# Side-chain swaps in a minibinder against Endonuclease V

The site on Endonuclease V from *Ignisphaera aggregans* posed a problem of mixed chemistry. Its largely helical surface placed leucine, isoleucine, valine and methionine among polar and charged groups, with loops at the margins. Covering nonpolar atoms is generally favorable, but covering a polar group takes away its water, and a binder must make up that cost.

Target sequence: MAFLVENALRAQKILSKHIVIQPISISAIDTIAGVDVSYKGDMGCAVAVAYSLKSRTLITYSQHCEKVLVPYIPGLLAFREAPLMIKALMQLLSKTSIDVTLVNGHGMAHPRKCGIASHIGVVLSIPTIGVAKSLLYGNVAQIGGDEVIVIDGVVVGYVIRGGSKKIYVSIGNKVTAEDAATIVLSVWNCSYTLPEPLRLADELSRKIVRKLA

Starting 94-residue minibinder: EEEEEEREERRFRRLQREFRKLARKARKLIRELRRSGDDSAQRLADLLERQLRKTNRFVRKPDPDDVALADIFLIALKYLVDVAKDFLRRKRRR

A model of the two together, with the target as the first chain:
Amino acid sequence: MAFLVENALRAQKILSKHIVIQPISISAIDTIAGVDVSYKGDMGCAVAVAYSLKSRTLITYSQHCEKVLVPYIPGLLAFREAPLMIKALMQLLSKTSIDVTLVNGHGMAHPRKCGIASHIGVVLSIPTIGVAKSLLYGNVAQIGGDEVIVIDGVVVGYVIRGGSKKIYVSIGNKVTAEDAATIVLSVWNCSYTLPEPLRLADELSRKIVRKLA
Amino acid sequence: EEEEEEREERRFRRLQREFRKLARKARKLIRELRRSGDDSAQRLADLLERQLRKTNRFVRKPDPDDVALADIFLIALKYLVDVAKDFLRRKRRR
Repeated sequence: MAFLVENALRAQKILSKHIVIQPISISAIDTIAGVDVSYKGDMGCAVAVAYSLKSRTLITYSQHCEKVLVPYIPGLLAFREAPLMIKALMQLLSKTSIDVTLVNGHGMAHPRKCGIASHIGVVLSIPTIGVAKSLLYGNVAQIGGDEVIVIDGVVVGYVIRGGSKKIYVSIGNKVTAEDAATIVLSVWNCSYTLPEPLRLADELSRKIVRKLA
Repeated sequence: EEEEEEREERRFRRLQREFRKLARKARKLIRELRRSGDDSAQRLADLLERQLRKTNRFVRKPDPDDVALADIFLIALKYLVDVAKDFLRRKRRR
């Protein structure tokens, strides 16, 4: 079935209306997932890890590799990568409970407020947070002591700095912008560009694609 | 324009038929998972029930022009059904 940009844009607008913004207490969280995709040629491999906040260790992971036929188009990353990430996440959820998922990519900090983290969160009805290394869309503003990302007068995310590094954290689904920032900070030690669940997912996905024939 | 609408409507009706078949499979799997008593089986049954309800919402009453949305949810449900089948197969082997 051919990929149609107009249908993708319409789907994002509809999906964004189903995003739920709600508090999630860090004290109720132990298991944080991270999900990322790596490529070798036209083969993509998604890895979803389950990371324990209490023990600060990898619990388990799941993977899914398949041929990727949807091209990369800025603002439409979800249609390329979300199918792979969803499959890896569904396998992970069958193995262990997950309290919140960090997705490599944006959530609501997106032209239609439906980046890949929001897409996945709405489709699976799970709490998700977008974590990215650069801004895709939105205005960065200072509110109090915080650097926030604003779209249409709404705070959709945070810019978080650690040493010389910074990351862009945005609402995916079933989380507030503030709680998303708090959760990410609990697993980001700034020795690496990405929070630990995403660092592990990146590392594993790269190892897996290197083994492909 | 009229031909495009008819094509999209036919595709949407096909997706609805696929959903009905998949929903029957999903309901059977949910019952089987619930009988297990295993925490993992219960989590998977909960996920499958939630996904089934959400997919039904977007397939039963969506705007006919929004075939991509119905397709997104149906694909996710198909994969969750496959995950459930694999889980039950592995459990029987233990």

Nothing was measured in a lab: every structure and outcome here was a computed prediction. The binder met the site mainly through its second and third helices. Each variant was made from, and compared with, the best design so far, called the baseline.

## 1. E6R

E6, in the binder's first helix, had no lasting contact with the target. Reversing its charge left predicted binding about the same, and the swap was not kept. Arginine found no partner either, which probably explained the indifference.

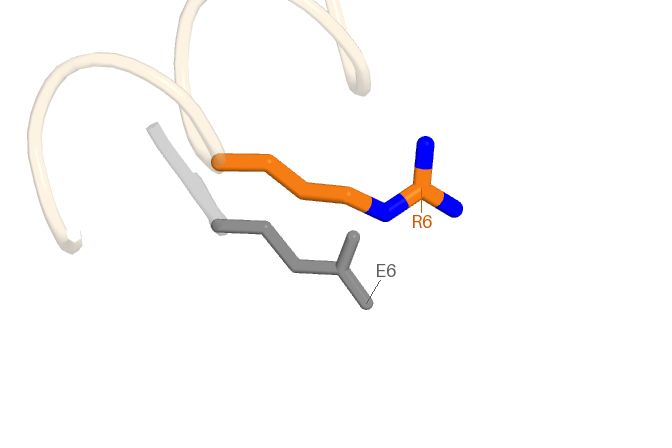
The E6R swap, with no target residue near enough to draw; close-ups show the old side chain in gray, the new in orange and target residues in blue. Here and below, any dashes link polar atoms that lie close in one sampled model; the text follows the consensus of the predictions, so the two can differ.

## 2. E8D/F58H

Binder E8, in helix 1, made no persistent contact, while F58, in helix 2, rested against target H18. The double variant was a poorer predicted binder and was dropped. D8 stayed clear of the target, and H58 only grazed H18. Losing a nonpolar contact was the likelier cause, though the two swaps were not separated.

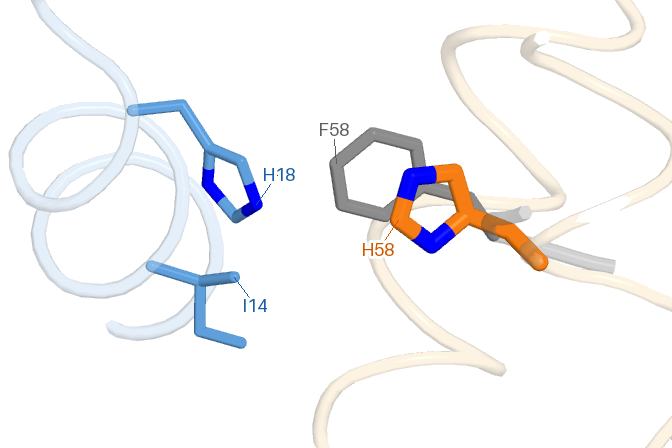
F58H beside target I14 and H18.

## 3. F58V

This time the binder's F58, the ring against target H18, was changed alone. Valine was predicted to destabilize the complex, so phenylalanine stayed. V58 lost touch with the target, and binder F73 came away from target L15. Binder Q51 gave up its hydrogen bond to the target backbone, while S40 and K54 each gained one. Valine was probably too short to reach H18.

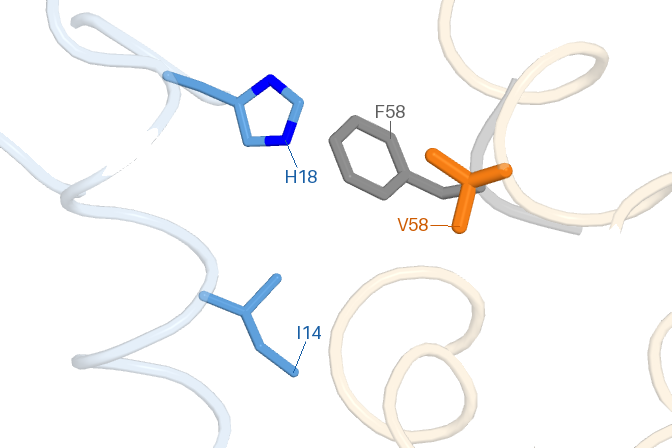
F58V with target I14 and H18.

## 4. E8Q/Q51E

Binder E8 lay off the interface, whereas Q51, in helix 2, hydrogen-bonded to the backbone of target V123. This variant was predicted to bind far more weakly and was discarded. Q8 touched nothing and E51 only brushed V123; new backbone bonds from binder S40 and K54 did not compensate. Charged glutamate cannot donate a hydrogen bond as glutamine does, and it is costly to bury. That made Q51E the main suspect, although it was never tried alone.

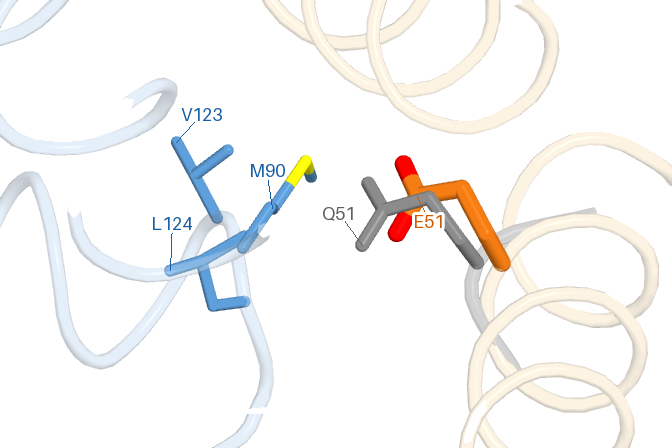
Q51E near target M90, V123 and L124.

## 5. I75M

I75 sat in the binder's third helix without consistently reaching the target. Methionine gave a better predicted binder and became part of the baseline. M75 lay against target P83 and K87. Its longer, unbranched chain probably bridged a gap to the proline ring and the hydrocarbon portion of the lysine.

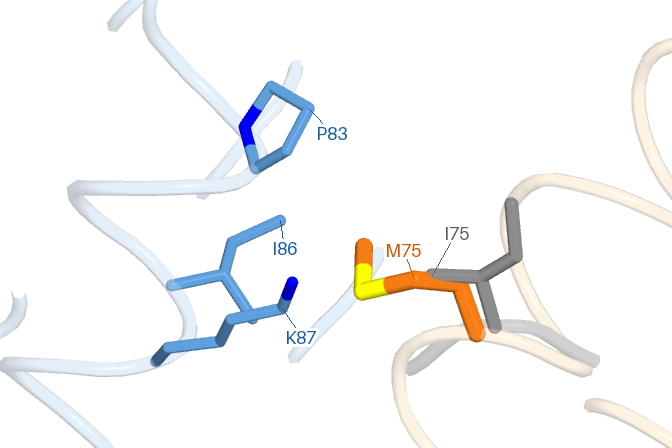
I75M with target P83, I86 and K87.

## 6. K54F

From helix 2, binder K54 hydrogen-bonded to target S125 and the backbone of target V122. With phenylalanine there, the design was predicted to bind more weakly, and the swap was rejected. The ring leaned on V122 and binder I72 reached target F79, but both hydrogen bonds vanished. The ring likely covered polar atoms that it could not satisfy.

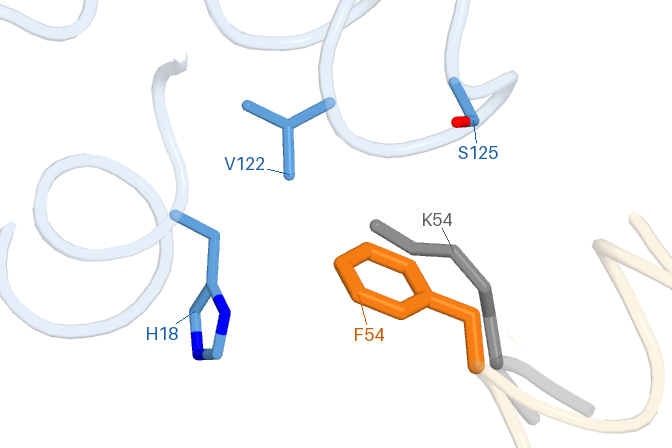
K54F among target H18, V122 and S125.

## 7. F73H

The binder's F73, in helix 3, lay across target L15 and V123. Histidine was predicted to destabilize the complex and was not retained. H73 kept V123 but lost L15. Binder Q51 also lost its bond to the V123 backbone, and binder R43 left target S97. A smaller, polar ring seemed a poor match for two aliphatic side chains.

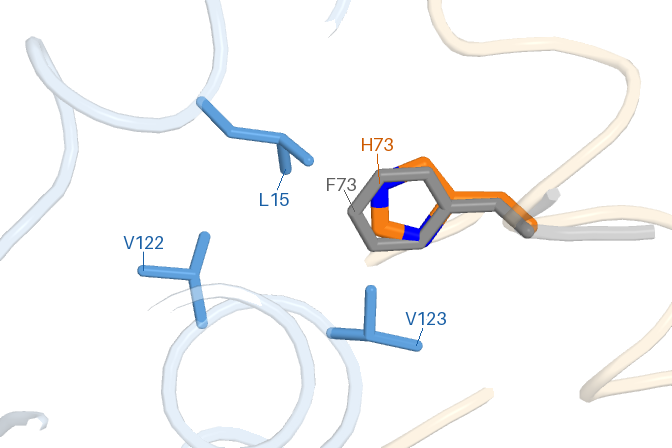
F73H facing target L15, V122 and V123.

## 8. F73V

The same binder ring, spanning target L15 and V123, was next replaced by valine. The result was a much poorer predicted binder, leaving the baseline unchanged. V73 held neither partner, and nearby contacts shifted: binder L69 left target A11 as A68 met it, and binder Y79 left target Q91. Taken with the histidine variant, this suggested that nonpolar character was not enough without the size to reach the patch.

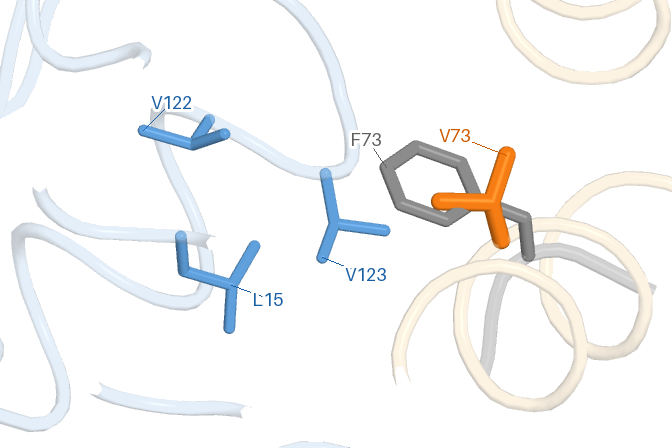
F73V facing target L15, V122 and V123.

## 9. K54N

Binder K54, bonded to target S125 and the V122 backbone, was changed to asparagine. The swap was predicted to stabilize the complex and was carried forward. N54 hydrogen-bonded to the backbone at both V122 and V123. Binder Q51 gained contact with target M90, and M75 with target I86, although R43 left target S97. The short amide probably satisfied the backbone, as phenylalanine could not, with less flexibility to lose than lysine.

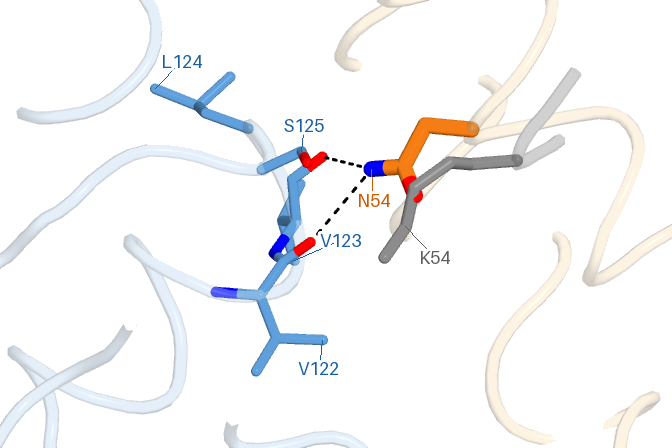
K54N alongside target V122, V123, L124 and S125.

## 10. D65A/V83I

Binder D65, in the loop before helix 3, skimmed target I14, and V83, within that helix, made only glancing contact with target Q91 and S94. Together the swaps gave a design predicted to bind more tightly, and both entered the baseline. A65 remained marginal, near target R10 and I14, while I83 settled against target M90 and Q91. Binder Y79 gained a hydrogen bond to target H64. Isoleucine's extra carbon may have filled space, but removing the aspartate could also have helped.

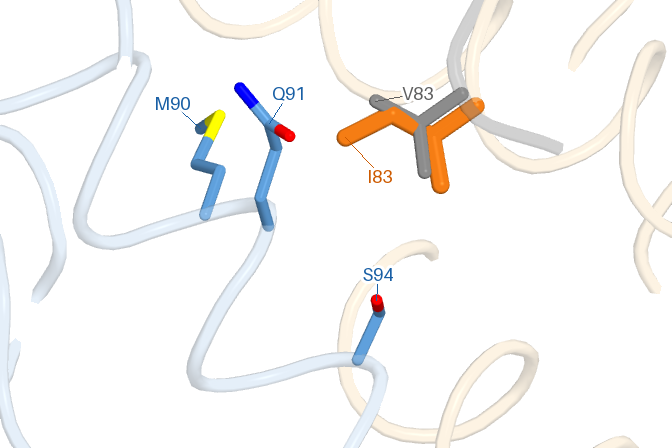
V83I with target M90, Q91 and S94.

## 11. Y79M

In helix 3, binder Y79 hydrogen-bonded to target H64 and Q91 and lay against K87, M90 and Q91. Predicted binding was weaker with methionine, so tyrosine remained. M79 touched only target P83 and K87, and binder M75 lost its own contact with K87. Methionine apparently could not replace a broad ring tipped with a hydrogen-bonding hydroxyl.

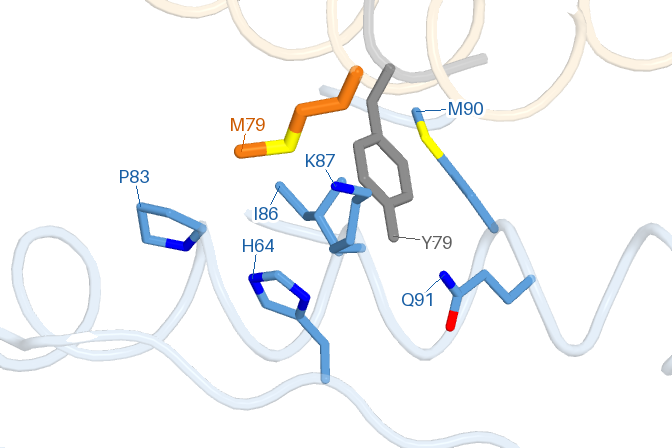
Y79M amid target H64, P83, I86, K87, M90 and Q91.

## 12. L44V

The binder's L44, in helix 2, only just reached target S94. Shortening it to valine made no clear difference to predicted binding, and leucine was kept. V44 sat more fully against S94, but a nonpolar contact with a small polar residue probably offered little.

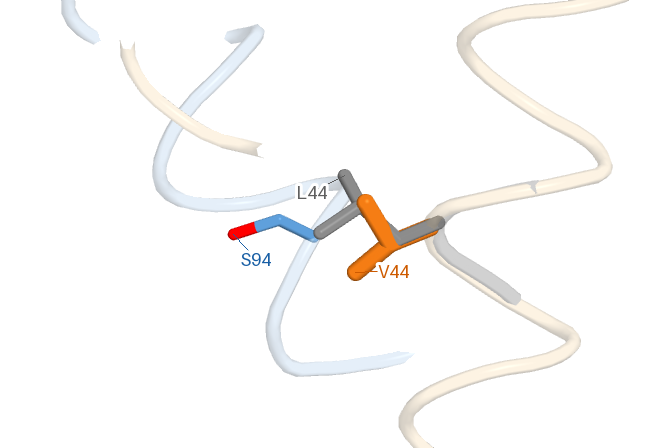
L44V next to target S94.

## 13. A68V

Binder A68, early in helix 3, touched target N7. The valine variant was neither a better nor a poorer predicted binder and was set aside. V68 added target A11, and binder A65 moved against target R10. These peripheral gains may have been small, or offset by valine's lower preference for helices.

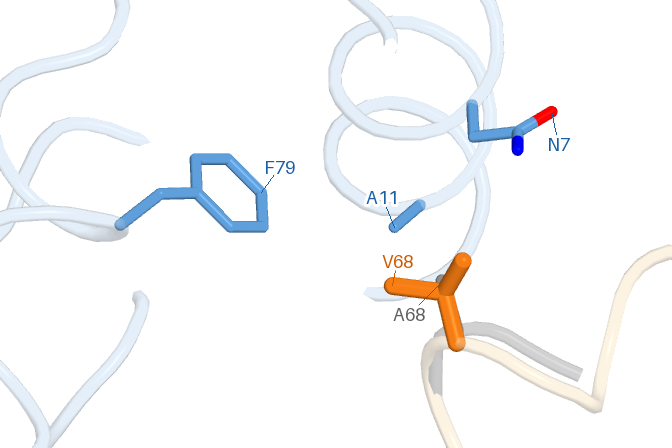
A68V with target N7, A11 and F79.

## 14. R43Y

Binder R43, in helix 2, stretched along target S94, K95 and T96. Tyrosine was predicted to destabilize the complex and went no further. Y43 hydrogen-bonded to the target backbone at L93 and T96 and touched S97, but binder L47 lost target S94 and Y79 lost its bond to target H64. The rigid ring may have made its bonds at the expense of the fit elsewhere.

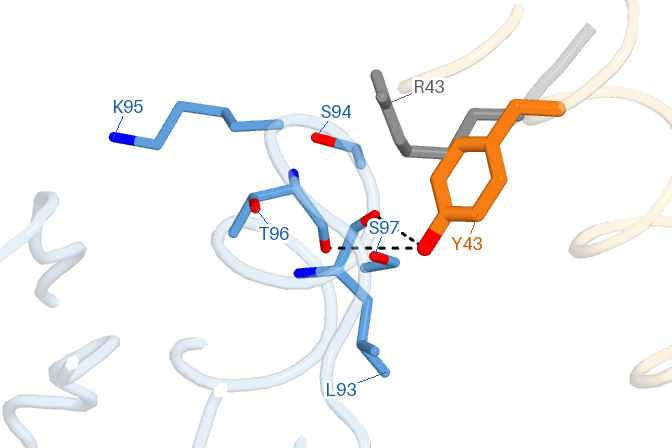
R43Y along target L93, S94, K95, T96 and S97.

## 15. F58M

The binder's F58, still against target H18, was swapped for methionine. Predicted binding held about level, and the baseline kept phenylalanine. M58 preserved the H18 contact. Binder E8 formed a salt bridge with target R10 and I72 reached target H119, while L69 lost target A11. Beside the valine and histidine variants, this suggested a need for nonpolar reach rather than an aromatic ring.

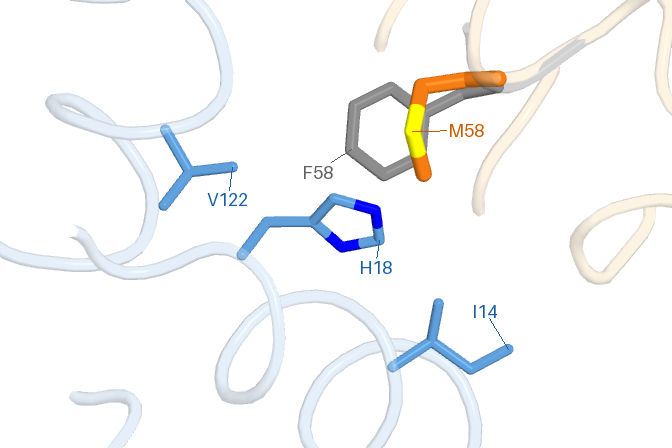
F58M with target I14, H18 and V122.

## 16. I83F

Binder I83 was nestled against target M90 and Q91. Phenylalanine left the predicted stability of the complex essentially unchanged and was not adopted. F83 kept Q91 but traded M90 for S94. Binder R43 gained a hydrogen bond to the target K95 backbone and I72 met target H119, while Y79 lost its bond to target H64. Gains and losses appeared to cancel.

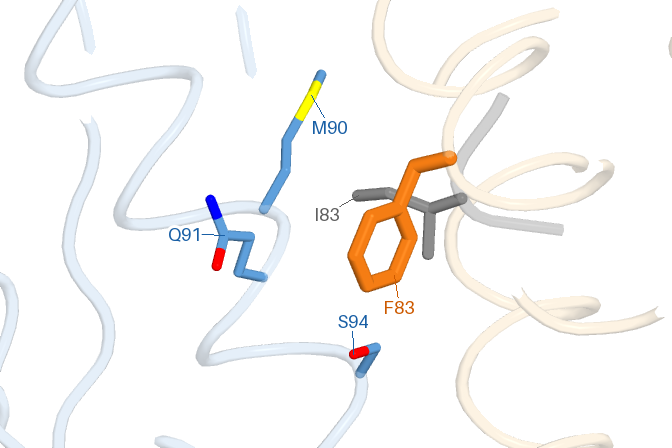
I83F beside target M90, Q91 and S94.

## 17. D63E

D63, in the binder loop between helices 2 and 3, had no regular partner on the target. Lengthening it to glutamate produced a better predicted binder, which became the baseline. E63 made no lasting contact either, but binder P64 and D66 now met target I14, and F58 reached target L15. Direct contacts did not explain the gain; the loop may have settled differently.

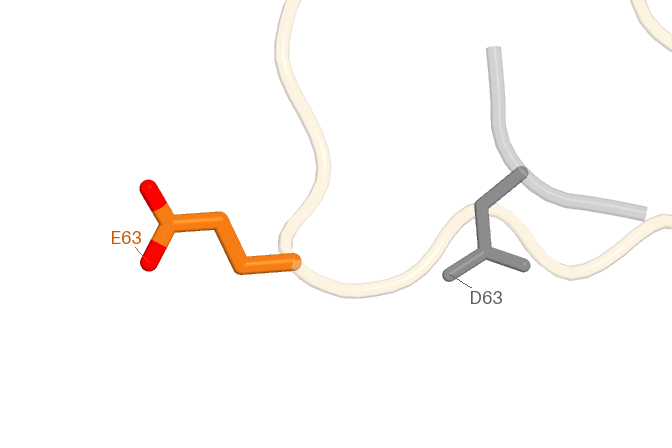
D63E with the old binder overlaid on the new pose and no target residue near enough to draw.

## The resulting design

The best design carried K54N/D63E/D65A/I75M/V83I. It was a far better predicted binder than the starting sequence, and its interface was modelled with confidence.

Final sequence: EEEEEEREERRFRRLQREFRKLARKARKLIRELRRSGDDSAQRLADLLERQLRNTNRFVRKPEPADVALADIFLMALKYLVDIAKDFLRRKRRR

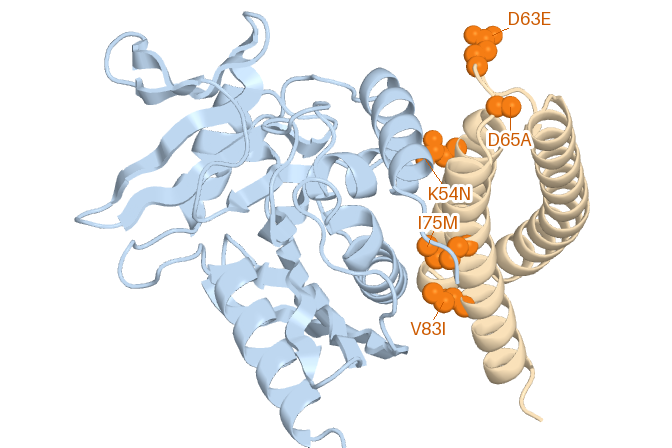
The whole final complex, with the target in pale blue, the binder in pale orange and side chains that differ from the start as orange spheres.

## What the predictions favored at this site

Around target L15, H18 and V123, the predictions favored large nonpolar binder side chains: phenylalanine at 73, and phenylalanine or methionine at 58. Binder L69 and I72 completed this patch, though neither was varied. The target backbone at V122 and V123 was best met by neutral amides, N54 and probably Q51.

Along the target helix from P83 to Q91, the preferred binder residues were methionine at 75 and tyrosine at 79, with isoleucine or phenylalanine acceptable at 83. At the edges, arginine suited binder position 43 better than tyrosine, and glutamate suited 63 better than aspartate, apparently indirectly. The swaps tried at binder positions 6, 44 and 68 made little difference.

The predictions argued against shortening the binder's nonpolar side chains at 58 and 73, making them polar, replacing its tyrosine at 79 with methionine, or facing the target backbone with phenylalanine at 54 or, most likely, an acid at 51. Added contacts alone did not ensure tighter predicted binding, particularly when established ones were lost in exchange.